Mutational analysis of a minibinder against a Roseobacteraceae recombinase domain protein

The target is a resolvase/invertase-type recombinase catalytic domain-containing protein from Roseobacteraceae.

Target sequence: MSENRYGVISGMRNAEDRQVAIARLASEGIPTDRIFTTNPEEPNAPPVWLYSMSANSELIAPSLSALNLSTQGIAATVEAARELGIQIRCLDEAFDSRNDWQSQIDTLLTALNRLDRKGFSDRTKIALQEAKARGQRLGRKPSMTDLRKAVAIQMIEAGYKGTRIWKTLAVLEGPPISQSAYYLWQKTWLAERK

Starting binder sequence: EKLSVRIFKLSKNRLVVVIDRESGPEVLTQRVRLKDGTEVVVVVREGRQRPIPPNLDPKLIEELLKKLDPEIAEFLRRAVAQ

This is the structural model for those sequences.
Amino acid sequence: MSENRYGVISGMRNAEDRQVAIARLASEGIPTDRIFTTNPEEPNAPPVWLYSMSANSELIAPSLSALNLSTQGIAATVEAARELGIQIRCLDEAFDSRNDWQSQIDTLLTALNRLDRKGFSDRTKIALQEAKARGQRLGRKPSMTDLRKAVAIQMIEAGYKGTRIWKTLAVLEGPPISQSAYYLWQKTWLAERK
Amino acid sequence: EKLSVRIFKLSKNRLVVVIDRESGPEVLTQRVRLKDGTEVVVVVREGRQRPIPPNLDPKLIEELLKKLDPEIAEFLRRAVAQ
């Protein structure tokens, strides 16, 4: 089981962040010689080394952003891994491709990939329109889904401003989420962490 | 031994051909360039058995068989013949 486990930091550029990530992966039982570190040749496509991994291998990343250099590349990597029978686990998001999480993360990556192609202002407009359309249905569901919580936690810990986090969450599948609903969740979550 | 083959398009001019075998720890890889300039990476690995895709291009297979090292070419030949 452990011999089928690999780490990845191919989407990380900063040397200090990479060293911290290597230490995190070591604490998960992944030695340095089992960590894929090379930045992809084509950042919008899966890394070629992925295709050489055996089925039922596990690829462990510190975060989704460690998988590739672009959102399109991250989506392509996840999709290719699923087709190859490779499991992906992302520590920051508590993401594990063996779980129902796969459909939510595929939706996230597809949405971010579309937005990356069209530029930020277009992405914001389209994401708001899509979120509004989904939220106009009868019945209410919690706007802070498990996926939104995972993404928000990652962004808070990386030091992003709350407005940026809220806009990112609005792109994700789920009911429309207001800025005040996000900040209420953030306040509650920070209080509980203490 | 049952083998399967899948083709992944990385970009307009780059392909990966993956040959899955039922068992065996060895991973074989070879990069080749086709006459039209397309770069192809051929990989033999342990993987899930899947049907051969219906859109396999016989001209692509023929050119790969000519350019691959004999061990890898034999895996491809067997996978296509199944």

All structures are computed, and every effect comes from comparing predicted interfaces rather than from measurement.

The first candidate introduces R14S+R45W into the starting binder, the initial parent sequence. Binder Arg14, on strand 2, forms a salt bridge with target Glu42, while binder Arg45, on strand 4, hydrogen-bonds to the backbone of target Met53 and Leu84 and rests against the latter. For this binder, the pair is predicted to hinder binding greatly, and it is not kept. No reliable binding mode emerges. Both sets of polar interactions are probably lost, but their shares in the result cannot be separated.

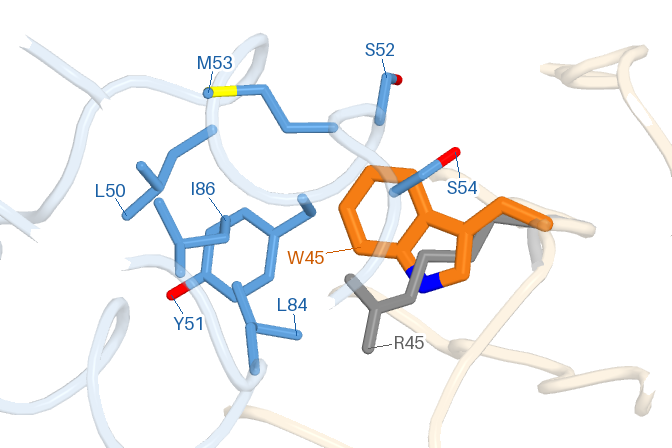
R45W laid onto the parent pose, with the old side chain gray, the new one orange and target residues, including Met53 and Leu84, blue. In every panel, a dashed line is a polar contact in that particular model; the text goes by what most predictions agree on, which may be fewer bonds.

V16Q alters a strand 2 valine that lies against target Tyr51. When it is introduced into the parent sequence, predicted binding is weakened, so the valine stays. The placement of the glutamine is uncertain, but a longer, polar side chain plausibly makes a poorer partner for the aromatic ring.

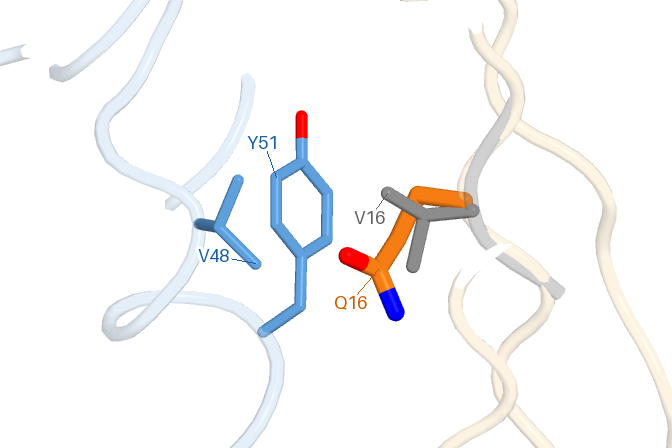
V16Q laid onto the parent pose, beside target Val48 and Tyr51.

R14Y replaces the arginine that pairs with target Glu42. The predicted effect is beneficial, and this candidate becomes the parent sequence. Binder Tyr14 lies against target Glu41, Glu42 and Val48, while binder Leu10 and Ser11 also come to touch Glu42, the serine through a hydrogen bond. The broad ring and these neighbouring contacts appear to outweigh the lost salt bridge.

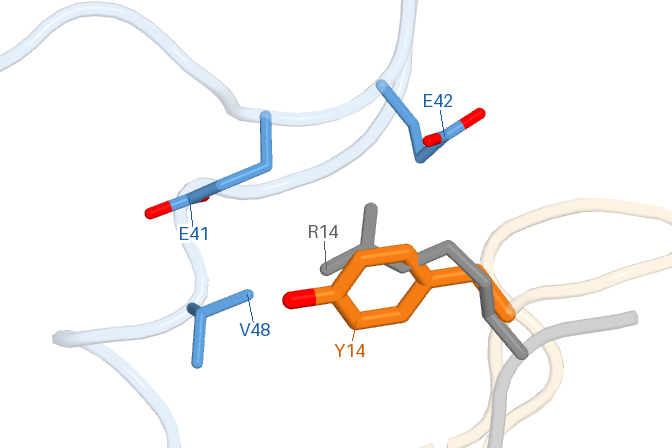
R14Y with target Glu41, Glu42 and Val48.

F8V shortens a strand 1 residue whose ring contacts target Tyr51, Glu83 and Leu84. Relative to the parent sequence, predicted affinity decreases sharply, and the phenylalanine is retained. The complex cannot be modelled with confidence. Valine is hydrophobic, but probably too short to span these target residues.

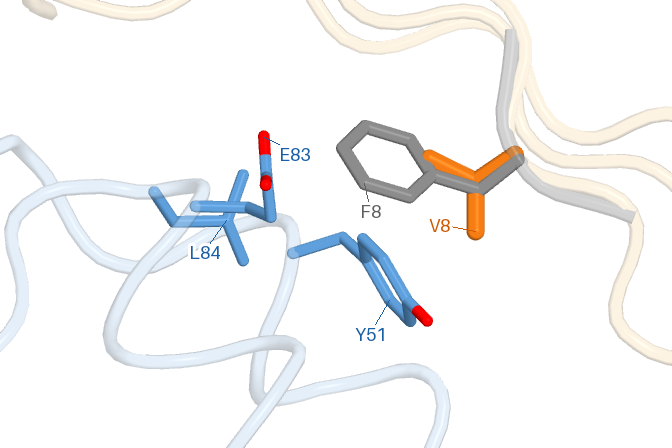
F8V superimposed on the parent pose, with target Tyr51, Glu83 and Leu84.

L10I+R45L changes binder Leu10, which reaches from strand 1 to target Glu42, Ala45 and Tyr51, and the arginine bonded to the backbone of target Met53 and Leu84. As a result, much of the predicted affinity is lost, and neither mutation is kept. The binder has no dependable placement. A leucine side chain cannot donate hydrogen bonds, and isoleucine branches closer to the main chain than leucine does, so either change could be responsible.

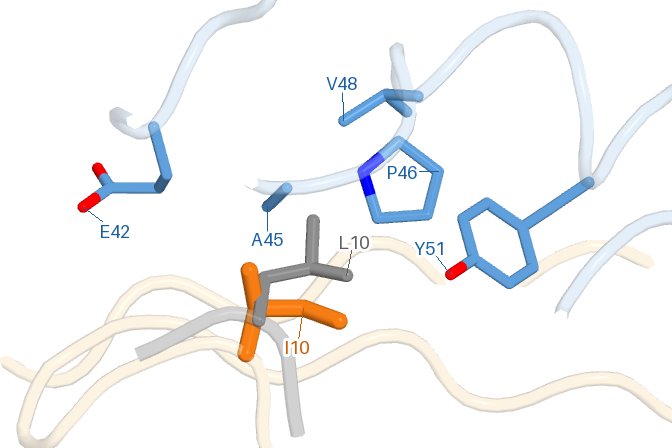
L10I laid onto the parent pose, near target Glu42, Ala45 and Tyr51.

F8W+R45M enlarges the ring that meets target Tyr51, Glu83 and Leu84 and replaces the arginine that engages the target backbone. The combination is predicted to hinder binding severely and is set aside. No trustworthy geometry is obtained. Tryptophan may crowd its site, while methionine offers much of the length of arginine without its hydrogen-bond donors.

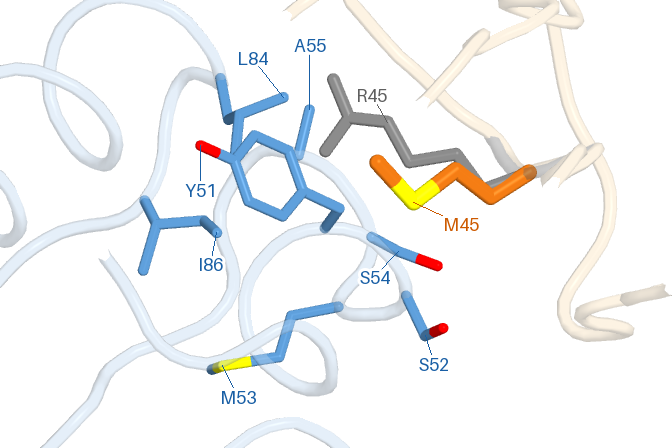
R45M laid onto the parent pose, near target Met53, Ala55 and Leu84.

L10A trims the leucine that touches target Glu42, Ala45 and Tyr51. With this mutation in the parent sequence, modelled binding is greatly weakened, so the leucine remains. The binding mode is unresolved, but a methyl group presumably cannot fill the space between the target loop and the tyrosine on the adjoining helix.

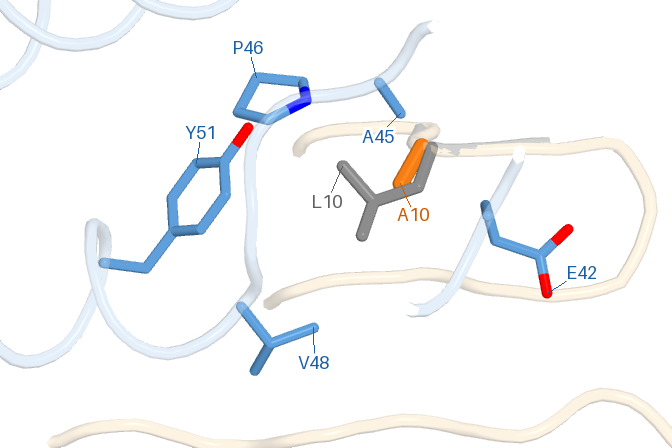
L10A superimposed on the parent pose, near target Glu42, Ala45 and Tyr51.

S11Y+R45E replaces the strand 1 serine hydrogen-bonded to target Glu42 and the arginine bonded to target Met53 and Leu84. The computed verdict is strongly detrimental, and the parent sequence stands. No clear arrangement of the complex is found. Glutamate would be a poor partner for backbone carbonyl oxygens, and tyrosine may be too bulky to take over from serine, although neither effect is isolated.

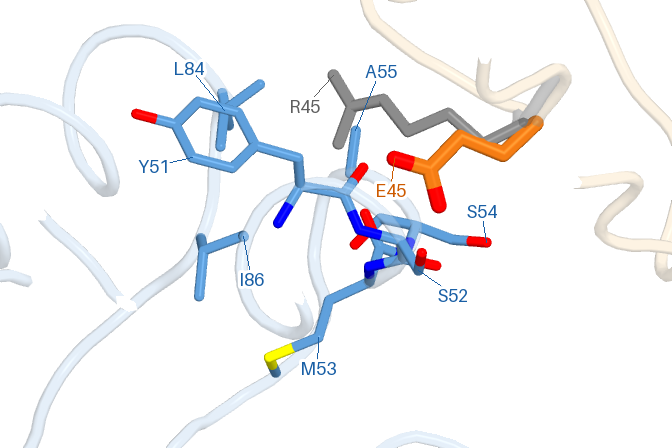
R45E laid onto the parent pose, near target Met53, Ser54 and Leu84.

R6H+K12H alters binder Arg6 on strand 1, which forms a salt bridge with target Glu83 and a hydrogen bond to its backbone, and binder Lys12, a loop residue with no lasting target contact. Predicted affinity is roughly maintained, and the parent sequence is left as it is. Neither histidine engages the target steadily, but the binder shifts and its Arg48 meets target Gly85. The arginine at position 6 thus seems dispensable, or its loss is offset in the new arrangement.

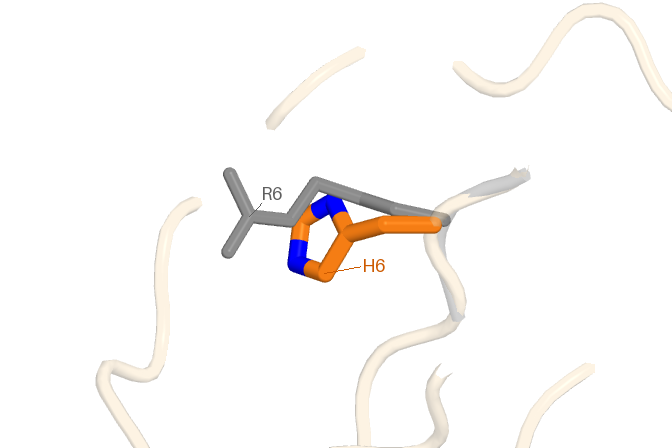
R6H, with the parent binder laid onto the new pose and no target residue close enough to be drawn.

R45K keeps the positive charge of the residue bonded to the backbone of target Met53 and Leu84. As a result of this mutation, some predicted affinity is lost, and arginine is retained. Binder Lys45 bonds to the backbone of target Tyr51 and Met53 and touches target Ser52 and Met53, while binder Arg50 gains a bond to the backbone of target Glu83. However, binder Val27 leaves target Ser52, and the main-chain hydrogen bond between binder Glu46 and target Ala55 disappears. Charge alone appears insufficient, probably because the wide guanidinium group is needed to bridge the original pair of carbonyls.

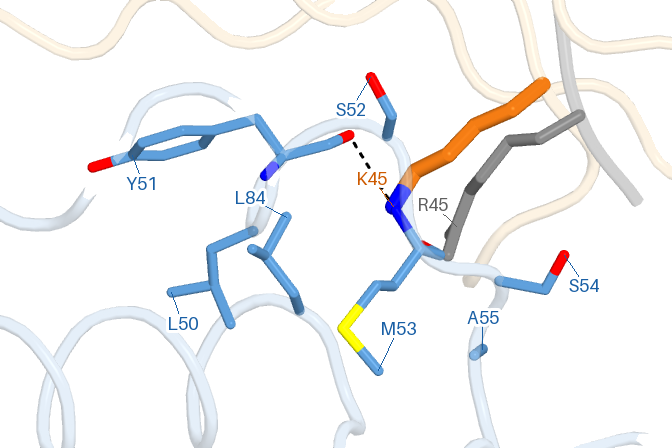
R45K with target residues including Tyr51, Ser52, Met53 and Leu84.

F8N+R50K changes the ring lying against target Tyr51, Glu83 and Leu84, and a loop arginine that only grazes Glu83. For this binder, the pair is predicted to hinder binding and is not adopted. Binder Asn8 contacts only target Tyr51, and binder Lys50 makes no persistent contact. Reduced nonpolar packing at position 8 would agree with the F8V result, though the lysine may contribute.

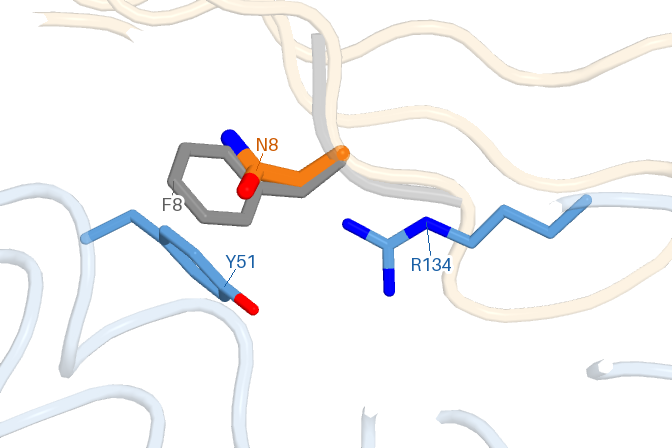
F8N, with the parent binder laid onto the new pose, beside target Tyr51 and Arg134.

R6W+V43D replaces the arginine paired with target Glu83 and a strand 4 valine in marginal contact with target Tyr51 and Ser52. When both are introduced, predicted binding is far weaker, and both are dropped. The binder cannot be positioned reliably. Burying an aspartate near the target tyrosine could be costly, as could accommodating the large tryptophan.

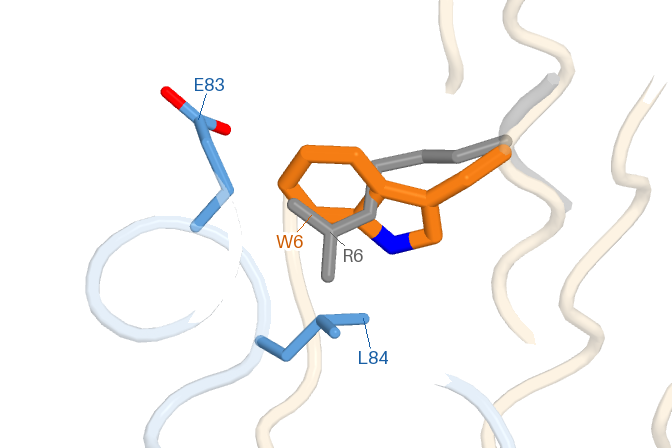
R6W laid onto the parent pose, with target Glu83 and Leu84.

V27P+V41F alters a loop valine that touches target Ser52 and a strand 4 valine that touches target Val48. The pair is computed to be beneficial and enters the parent sequence. Binder Phe41 keeps the contact with target Val48, whereas binder Pro27 only brushes target Ser52. Binder Val43 settles against target Tyr51, and binder Tyr14 loses target Glu41. The ring may cover the target valine more fully and proline may stiffen the loop, but neither can be credited alone.

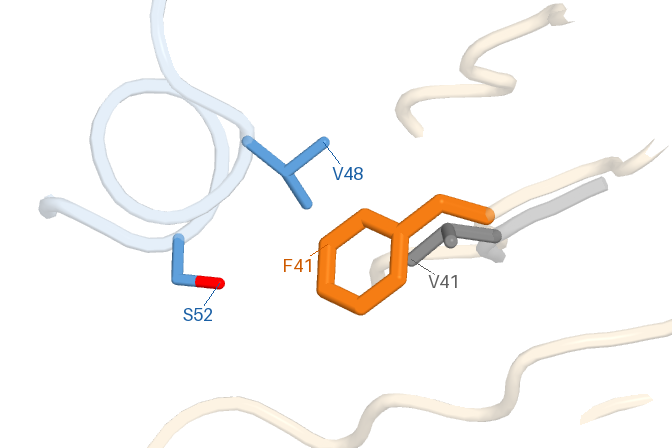
V41F with target Val48 and Ser52.

F8M+R31L changes the phenylalanine contacting target Tyr51, Glu83 and Leu84, and a strand 3 arginine without a stable target partner. Against the parent sequence, expected affinity decreases steeply, and the candidate is discarded. No well-defined complex results. Flexible methionine may be a poor substitute for a flat ring, although an effect of R31L cannot be excluded.

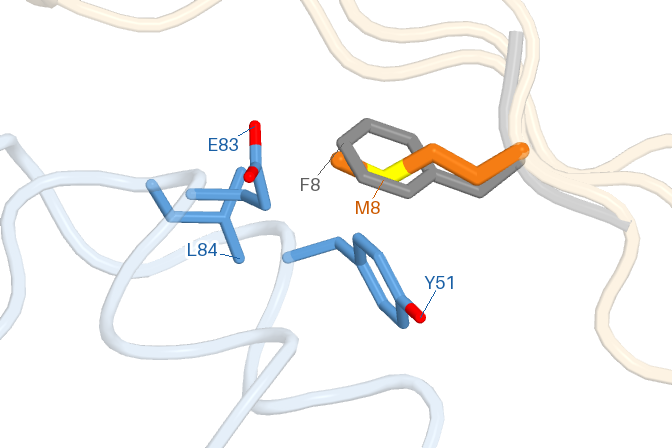
F8M superimposed on the parent pose, with target Tyr51, Glu83 and Leu84.

Y14R+R45P replaces the tyrosine resting on target Glu42 and Val48 and the arginine bonded to target Met53 and Leu84. A large loss of affinity is predicted, leaving the parent sequence unchanged. The new contacts cannot be assigned. The first mutation reverses an earlier gain, while proline removes the side-chain donors and may also distort strand 4.

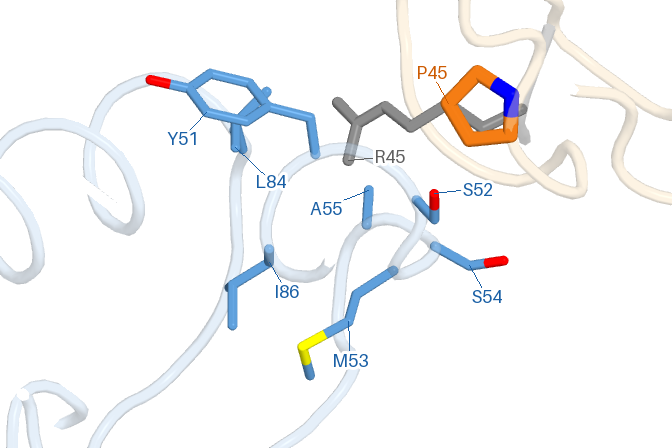
R45P laid onto the parent pose, near target Met53, Ala55 and Leu84.

Q49P+L64I alters binder Gln49, in a loop, and binder Leu64, in helix 1, neither of which consistently touches the target. The pair is predicted to help binding and is carried forward. Neither new residue makes a steady target contact, although binder Val43 gains one with target Ser52. The contacts do not readily explain the improvement, which may arise indirectly through the conformation of the binder.

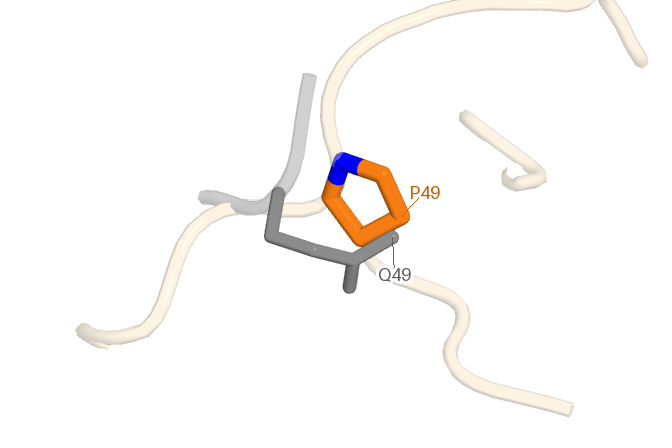
Q49P, with no target residue near enough to be drawn.

L10A is next made in this updated parent sequence, where the leucine contacts target Ala45 and Tyr51. On its introduction, predicted binding is greatly weakened, and leucine is again retained. Binder Ala10 only skims target Ala45, Pro46 and Tyr51. Binder Ser11 and Tyr14 lose their packing against target Glu42, though binder Arg45 gains contact with target Ala55. The leucine therefore seems both to fill space and to support its neighbours against the target loop.

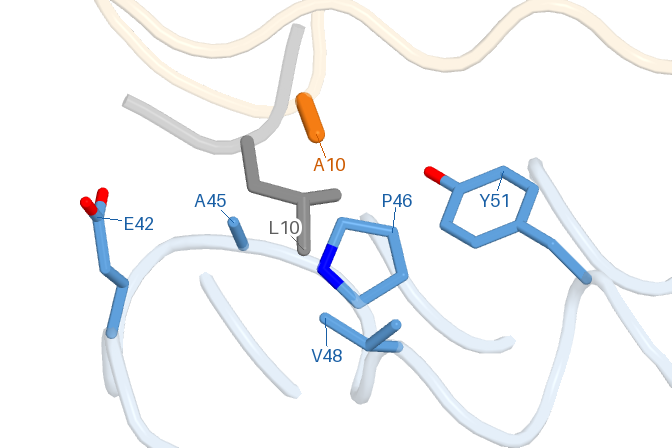
L10A with target Glu42, Ala45, Pro46, Val48 and Tyr51.

Y14F+T38R removes the hydroxyl from the ring touching target Glu42 and Val48 and replaces a strand 4 threonine with no regular target contact. The predicted effect is inconsequential, and the pair is not adopted. Binder Phe14 keeps the same partners, and binder Arg31 gains a salt bridge with target Glu41. This suggests that the ring matters more than its hydroxyl, unless the two mutations offset each other.

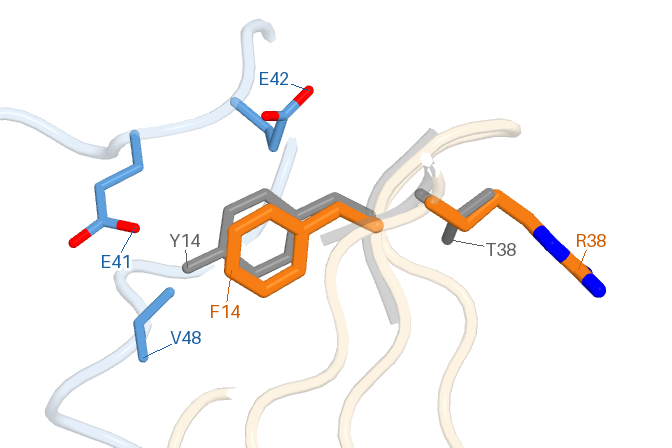
Y14F+T38R with target Glu41, Glu42 and Val48.

The best design of the series carries R14Y+V27P+V41F+Q49P+L64I. It is predicted to bind far better than the starting binder, and its interface is modelled with confidence.

Final binder sequence: EKLSVRIFKLSKNYLVVVIDRESGPEPLTQRVRLKDGTEVFVVVREGRPRPIPPNLDPKLIEEILKKLDPEIAEFLRRAVAQ

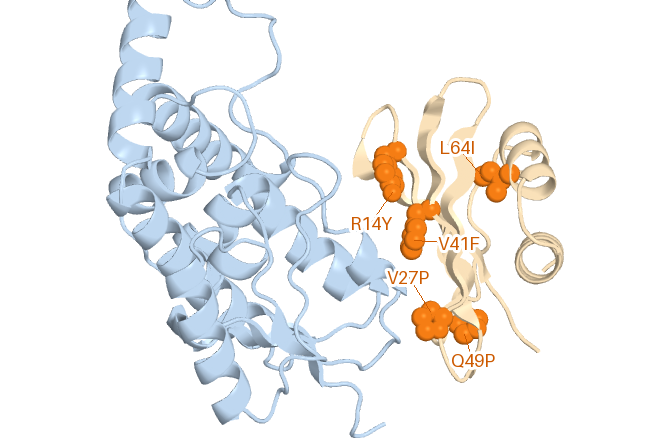
The final complex, with the target pale blue, the binder pale orange and side chains that differ from the start as orange spheres.

The predictions favor a binder whose strands surround target Tyr51 with nonpolar side chains, here Phe8, Leu10, Val16, Val18 and Val43. Phenylalanine is preferred at binder position 8, where it also reaches target Glu83 and Leu84, as are leucine at 10 and valine at 16. An aromatic ring at binder position 14 suits target Glu42 and Val48. The favored polar contacts run from binder Arg45 to the backbone of target Met53 and Leu84, from binder Ser11 to target Glu42, and between the main chains of binder Glu46 and target Ala55. Binder Phe41 and Pro27, against target Val48 and Ser52 respectively, are supported only as a pair, as are binder Pro49 and Ile64.

The predictions disfavor smaller side chains at binder positions 8 and 10, glutamine at 16 and, less certainly, a negative charge at 43. Every candidate lacking binder Arg45 is predicted to bind worse, even with lysine in its place. By contrast, the starting salt bridges to target Glu42 and Glu83 appear replaceable, so close packing and hydrogen bonds to the target backbone deserve priority over charge pairing.